# Minibinder variants against chloramphenicol O-acetyltransferase type A

The binder covers a surface of chloramphenicol O-acetyltransferase type A from Bacteroidota formed largely by loops, together with parts of helices and strands. Arginines and lysines lie there alongside prolines and aromatic side chains. The binder is a helical miniprotein of 90 residues.

Target sequence: MKKISFEDPHRRLHFDFFRNMDSPHFGITADVDITIFLDCVRRSPGLRFTPAIVYLITQTALEISPFCWRIRGEEVVAHDNLKPSFTVPTAASSVFSFCTVPYLQDPTDFHTLAEETIEAMKENPSFEDEPGADDYLFLSAFPWASFTSITHAMNHSPADSIPRITWGKYYKRDQKVFLPLGVQAHHALVDGSDIGRYYQLLEQKLKDSENIFDKFL

Starting binder sequence: MLTAFEKLAEFLAEVREGAGTPEMPLGLAVAERLARQFDPSGDADADDFVFYLNDSFDDDQAAAFLRHSFGASPEEIEGVLALIREARRR

Predicted starting complex, target first:
């Protein structure tokens, strides 16, 4: 973890402008092509959709520096790793439960840890986050609709700098499969071009799924 | 060559013609009903719904989703899960 300084005066004015807004968060919702990714999941019983998509979503965020930045009072810090905290259904209630798994670079190791954590959570489906931690990436599954827009509940006093990413119900169109994906972030840290890069990079990884998950095939 | 989806669709066609275990016809009827609730547009059918459950969830997660989102009974859930388990074996 290291401190980030905005030495460029224009970049610092941008930071100050947005951090002082009452509602500094913004979001983009767009589809990503998961045709190849879904085929990989379908061909391998050991590769499950949720651990796999969480892996790619988190890896993509780690490769785009502003997604790793957090506001701490008057400072900005950058994390070297992230902890995806994602939702899964459980028997406990009609609402989804949260499952937090630290990112591991090896996709097999991450997938195994995610499955173990999901299984353990079935016995204790409500788990509080570590107090004071901000190295999360908050992820959600929304299986009920192929949404075209989504917003997230976020703290505003102080404004939460942890990005939120939600995937929806995938659907078929023109021989392809698309996944709705909403990305919402603090605008003092993340700009529109960073989210644009996020979608492009994630889609590249989804299309490269056969190589990324080769140990599962 | 057959994809995983095509193998599932072929299996479900066999169930419609009487193949499989006694709970599978119930599971297929449940899947047909729930597919209409899941996708009111009518673009998804029972095969798409069963495949979506298999793709998205393990068995315990699928059971929870069916119970909490659709109000499926234990017998209805087991019928749908039986379809998924047999499709995986093929």
């Amino acid at each position: 973890m290291k401190k980030i300084s905005f030495e460029d005066p224009h970049r610092r004015l941008h930071f100050d402008f947005f951090r002082n807004m009452d509602s500094p968060h913004f979001g983009i919702t767009a589809d990503v092509d998961i045709t190849i990714f879904l085929d990989c999941v379908r061909r391998s019983p050991g590769l499950r959709f949720t651990p796999a998509i969480v892996y790619l979503i988190t890896q993509t965020a780690l490769e785009i520096s502003p997604f790793c930045w957090r506001i701490r009072g008057e400072e900005v810090v950058a994390h070297d790793n992230l902890k995806p905290s994602f939702t899964v259904p459980t028997a406990a209630s009609s609402v989804f439960s949260f499952c937090t798994v630290p990112y591991l670079q090896d996709p097999t190791d991450f997938h195994t840890l995610a499955e173990e954590t999901i299984e353990a959570m079935k016995e204790n489906p409500s788990f509080e986050d570590e107090p004071g931690a901000d190295d999360y990436l908050f992820l959600s599954a929304f299986p009920w609709a192929s949404f075209t827009s989504i917003t997230h509940a976020m703290n505003h006093s102080p404004a939460d700098s942890i990005p939120r990413i939600t995937w929806g119900k995938y659907y078929k169109r023109d021989q392809k499969v698309f996944l709705p994906l909403g990305v919402q972030a603090h605008h003092a840290l993340v700009d529109g071009s960073d989210i644009g890069r996020y979608y492009q990079l994630l889609e590249q990884k989804l299309k490269d799924s056969e190589n990324i998950f080769d140990k599962f095939l | 060559m057959l994809t995983a989806f095509e193998k599932l669709a072929e299996f479900l066609a066999e169930v419609r013609e009487g193949a499989g275990t006694p709970e599978m016809p119930l599971g297929l009827a449940v899947a047909e009903r729930l597919a209409r609730q899941f996708d009111p547009s009518g673009d998804a059918d029972a095969d798409d719904f069963v495949f979506y459950l298999n793709d998205s969830f393990d068995d315990d997660q699928a059971a929870a989703f069916l119970r909490h989102s659709f109000g499926a009974s234990p017998e209805e859930i087991e019928g749908v899960l039986a379809l998924i388990r047999e499709a995986r074996r093929r």

All structures and changes in binding are computed, not measured. Each variant is made from and compared with the working design, the best binder up to that point. Mutations always refer to the binder.

(1) Predicted binding strength for the F5E variant is far higher than for the starting design. Phe5, in helix 1, only grazes target Arg42 and Lys172, whereas glutamate forms salt bridges with both. Pairing with these positive charges probably explains the gain, although binder Gln61 also picks up a contact with target Val88. F5E is carried forward.

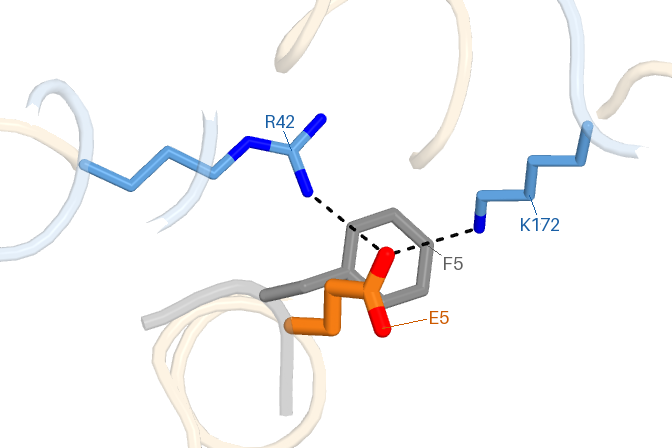
F5E beside target Arg42 and Lys172, with the old side chain in gray, the new one in orange and target residues in blue. Here and below, any dashes link polar atoms that lie close in one sampled model; a bond that most other predictions lack is treated as absent in the text.

(2) D60L is expected to leave the binder holding the target far less tightly. Asp60, in helix 4, lies near the like charge of target Glu119 but forms a salt bridge with target Lys122. Leucine hardly reaches that lysine, and the lost bridge seems to outweigh any relief from repulsion. Asp60 stays.

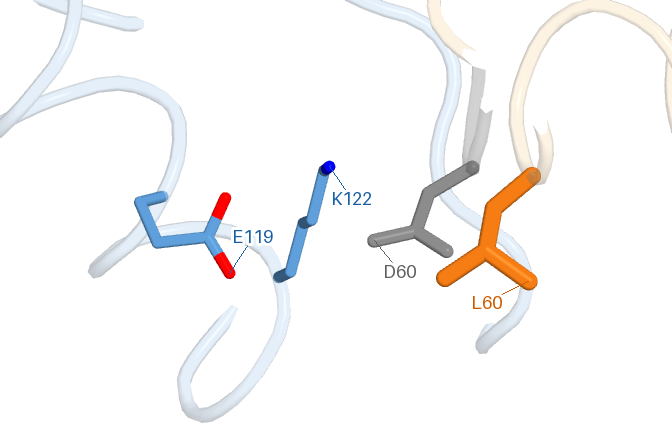
D60L with target Glu119 and Lys122.

(3) In the modelling, F57L appears to compromise binding severely. Phe57, in the loop after helix 3, rests against target Pro89 and Pro143 while its backbone hydrogen-bonds to target Arg48. The variant cannot be placed reliably, so its contacts are unknown. Leucine may be a poor substitute for a flat aromatic face against proline rings, and it is not kept.

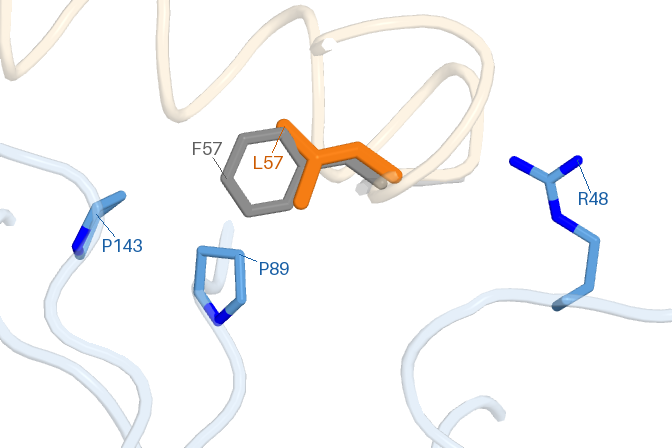
F57L with target Arg48, Pro89 and Pro143.

(4) For Y52W, predicted binding is essentially flat. Both tyrosine and tryptophan at this helix 3 position lie against target Pro143, Lys169 and Tyr170. The larger ring finds no new partner, which suggests that either aromatic covers the patch adequately. The working design keeps Tyr52.

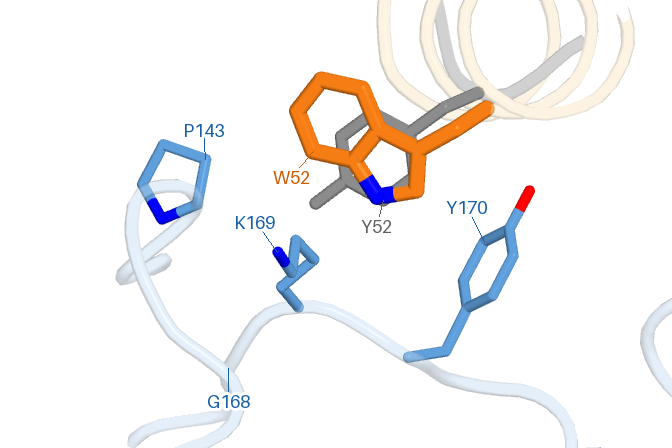
Y52W with target Pro143, Gly168, Lys169 and Tyr170.

(5) Computationally, the binder carrying H68F binds comparably to the working design. His68, in helix 4, touches target Ser93 and Ser94 and hydrogen-bonds to the backbone of the former. Phenylalanine gives up that bond but touches both serines and adds target Ala91, plausibly an even trade. His68 is retained.

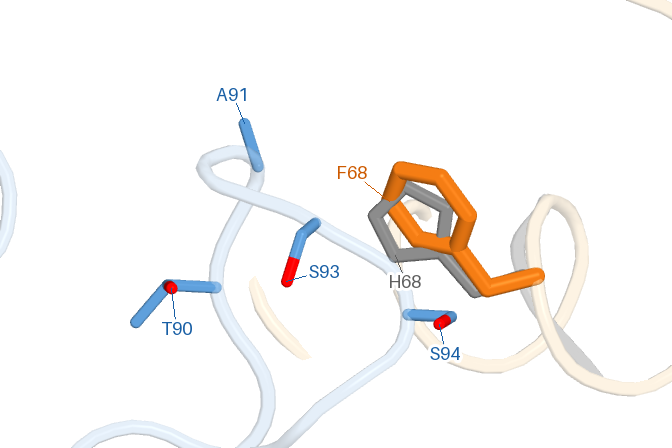
H68F with target Thr90, Ala91, Ser93 and Ser94.

(6) The D55E/F57I variant is predicted to be a far worse binder than the working design. Asp55, in helix 3, sits against target Leu38, forms a salt bridge with target Arg42 and hydrogen-bonds to target Tyr170. Glutamate keeps the charge on a longer arm, while isoleucine removes the ring at binder position 57. No dependable bound arrangement emerges, as with F57L, but either mutation could be responsible. Both are dropped.

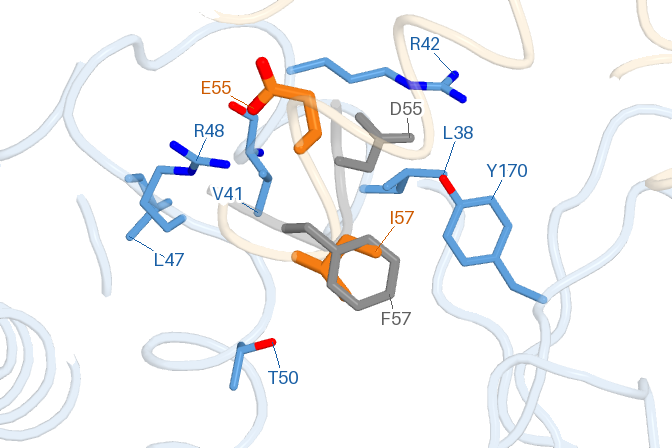
D55E/F57I with target residues including Leu38, Arg42, Arg48 and Tyr170.

(7) Modelled binding strength for the D55F/A64S variant is far lower than for the working design. Phe55 touches target Val41 and Arg42 but cannot supply aspartate's salt bridge or hydrogen bond. In helix 4, Ser64 keeps alanine's contact with target Pro89 and loses target Thr90. The binder also shifts, breaking the bridge from its Glu5 to target Lys172. The two mutations' effects cannot be separated, and neither is kept.

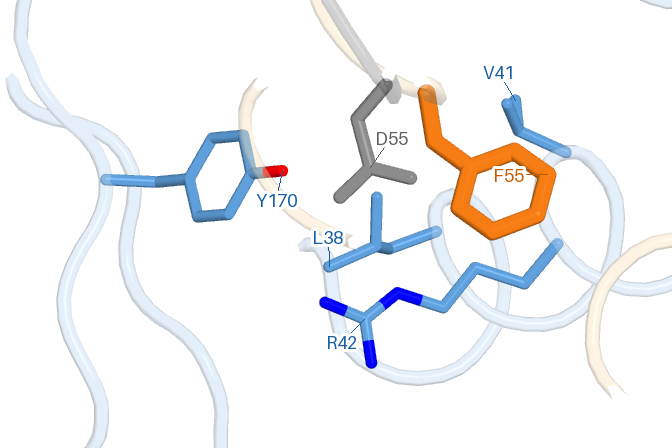
D55F with target Leu38, Val41, Arg42 and Tyr170.

(8) Y52G is expected to leave the binder attached less tightly. Glycine loses the ring's packing against target Pro143 and Lys169 and only brushes target Tyr170. Binder Phe38 also loses its backbone hydrogen bond to that lysine. Since tryptophan is tolerated, side-chain bulk probably matters here, and glycine may also destabilize helix 3. Tyr52 stays.

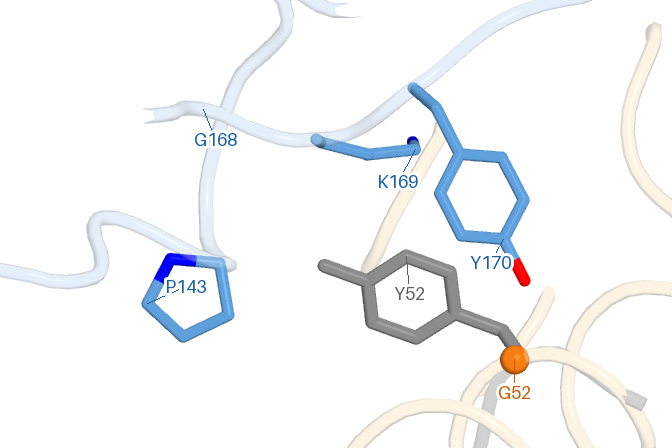
Y52G with target Pro143, Gly168, Lys169 and Tyr170.

(9) In the modelling, F38W/N54I appears to boost binding. Trp38, in helix 2, preserves phenylalanine's packing and backbone hydrogen bond with target Lys169, and its ring NH adds a bond to the backbone of target Pro143. Ile54, in helix 3, keeps asparagine's backbone bond to target Arg48. Binder Asp39 also gains a salt bridge with target Lys169. The new polar contacts may explain the gain, but neither mutation is tested alone. Both enter the working design.

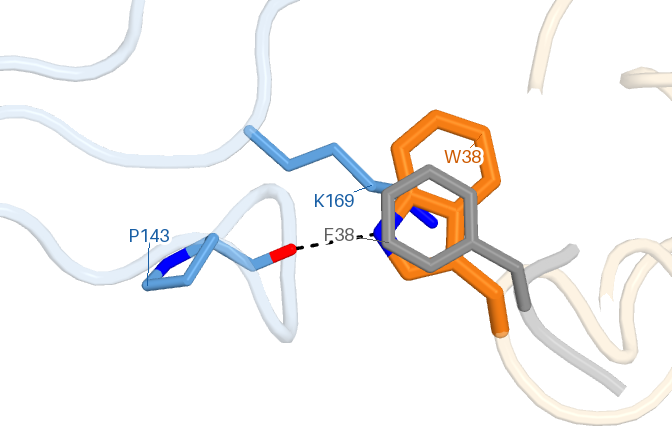
F38W with target Pro143 and Lys169.

(10) For F57Y/F65I, predicted binding is sharply down. Tyr57 keeps the contacts with target Arg48 and Pro89. In helix 4, Phe65 lies against target Pro143 and Trp144, whereas Ile65 meets target Pro89 and Phe96. Binder Tyr52 also loses contact with target Lys169 and Tyr170. Disturbed aromatic packing is a plausible cause, though it cannot be assigned to one mutation. The pair is set aside.

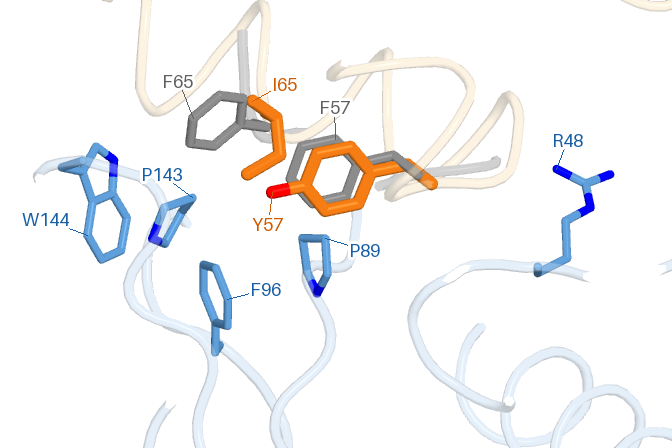
F57Y/F65I with target Arg48, Pro89, Phe96, Pro143 and Trp144.

(11) Computationally, the binder carrying D58K binds much less favorably than the working design. Asp58, in the loop before helix 4, forms a salt bridge with target Lys122 despite lying near target Glu119. Lysine instead pairs with target Glu115 and lies against target Arg48, which loses its bond to the backbone of binder Ile54. The new bridge apparently fails to compensate, and Asp58 stays.

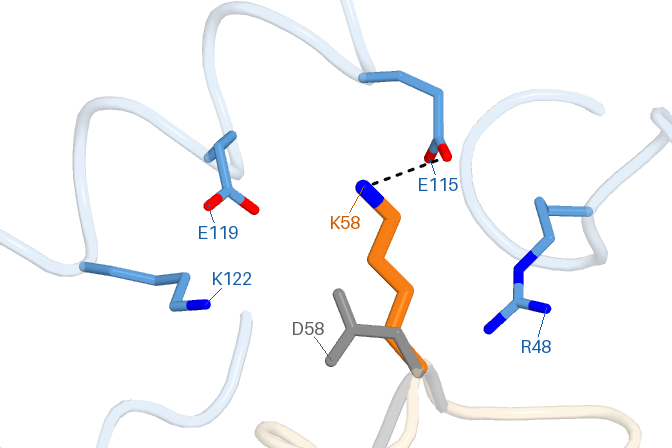
D58K with target Arg48, Glu115, Glu119 and Lys122.

(12) The D55N/D60E variant is predicted to be a far worse binder than the working design. Asn55 still touches target Leu38 and hydrogen-bonds to target Tyr170 but, being neutral, loses the salt bridge with target Arg42. Glu60 keeps the bridge to target Lys122 while coming close to the negative target Glu119. Lost attraction, added repulsion or both could account for the result. Neither mutation is kept.

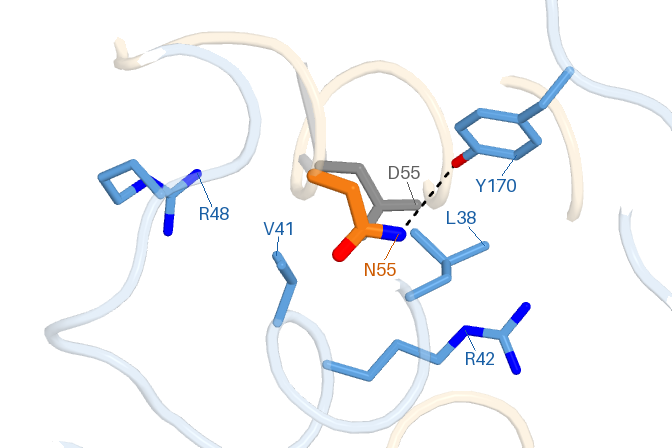
D55N with target Leu38, Val41, Arg42, Arg48 and Tyr170.

(13) Computed binding strength for the S69V variant is far lower than for the working design. Ser69, in helix 4, both touches and hydrogen-bonds to target Trp144. Valine has no hydroxyl and keeps only the packing. The bond from binder Trp38 to target Pro143 and the bridge from binder Glu5 to target Lys172 also disappear, so the cost probably extends beyond one bond. Ser69 is retained.

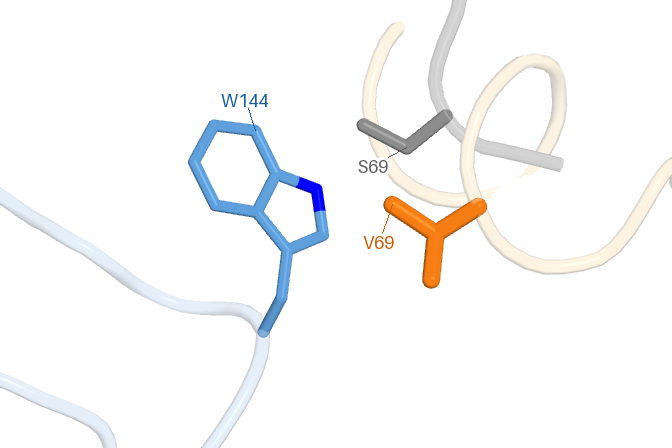
S69V with target Trp144.

(14) E5Y is expected to leave the binder holding the target far less tightly. In the working design, Glu5 forms a salt bridge with target Lys172, which uncharged tyrosine cannot make. The variant's placement is too uncertain to yield contacts, but the outcome agrees with the earlier preference for glutamate over phenylalanine. Glu5 stays.

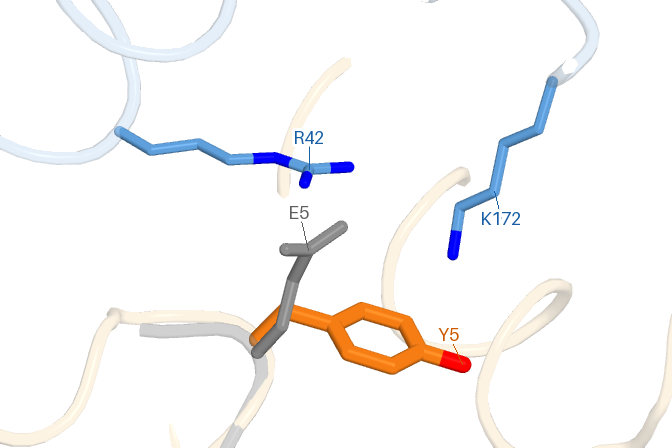
E5Y, laid onto the earlier design's pose, with target Arg42 and Lys172.

(15) In the modelling, F51M appears to strengthen binding. Both side chains at this helix 3 position rest against target Arg42, so the direct contact does not explain the gain. Binder Glu5 now also packs against that arginine, and binder Phe57 regains a contact with target Pro143 lost with F38W/N54I. Flexible methionine may let the surfaces settle closer. F51M is carried forward.

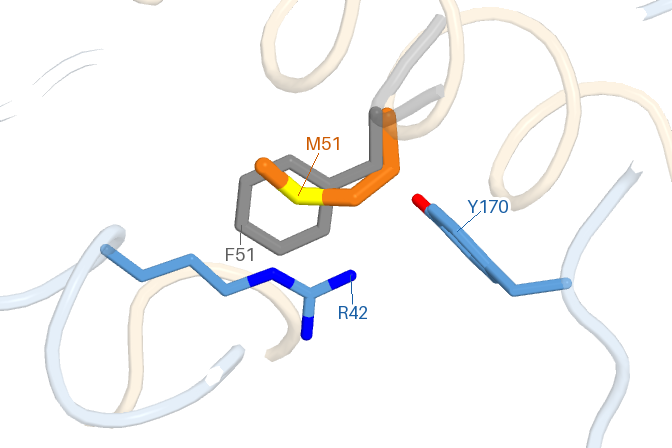
F51M with target Arg42 and Tyr170.

(16) For E5N, predicted binding is down. Glu5 lies against target Arg42 and forms salt bridges with it and with target Lys172. The shorter, neutral asparagine makes only a glancing contact with the arginine, suggesting that polarity alone cannot replace the acid's charge and reach. The working design is unchanged.

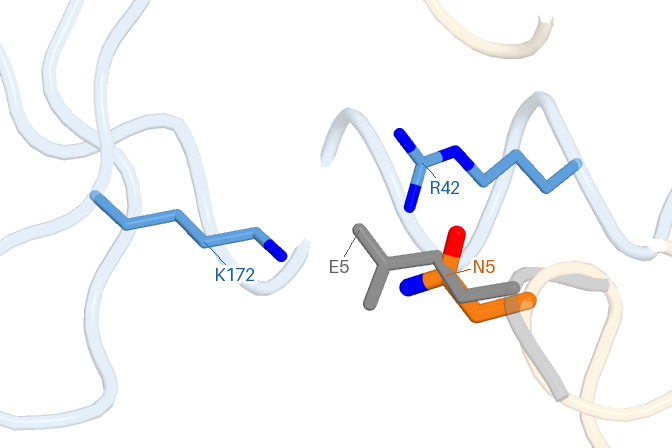
E5N with target Arg42 and Lys172.

The best design overall is variant 15, which carries F5E/F38W/F51M/N54I. It is predicted to bind far better than the starting design, and its interface is modelled with confidence.

Final binder sequence: MLTAEEKLAEFLAEVREGAGTPEMPLGLAVAERLARQWDPSGDADADDFVMYLIDSFDDDQAAAFLRHSFGASPEEIEGVLALIREARRR

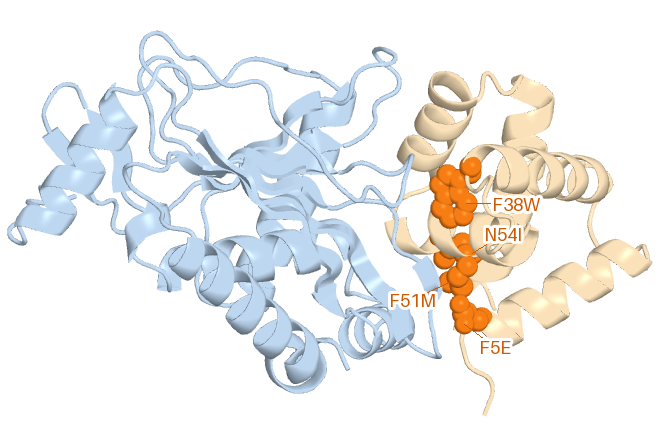
The final complex, with the target in pale blue, the binder in pale orange and side chains that differ from the start as orange spheres.

Against this target, the predictions favor acidic side chains facing the basic residues. Binder Glu5 pairs with target Arg42 and Lys172, and binder Asp58 and Asp60 pair with target Lys122. Binder Asp55, which links target Arg42 and Tyr170, also seems worth preserving, although it is only ever changed alongside another position.

Around target Pro89, Pro143, Trp144 and Lys169, the predictions favor aromatic packing supported by hydrogen bonds. On the binder, this means tyrosine or tryptophan at 52, phenylalanine at 57 and the small hydroxyl side chain of Ser69. Support for binder Trp38, Ile54 and Phe65 comes only from paired mutations. Methionine is preferred to phenylalanine at binder position 51, while 68 accepts histidine or phenylalanine. The changes to avoid are neutralizing or reversing the bridging acids, replacing the rings at 52 or 57 with smaller side chains, and exchanging the serine at 69 for a nonpolar residue such as valine.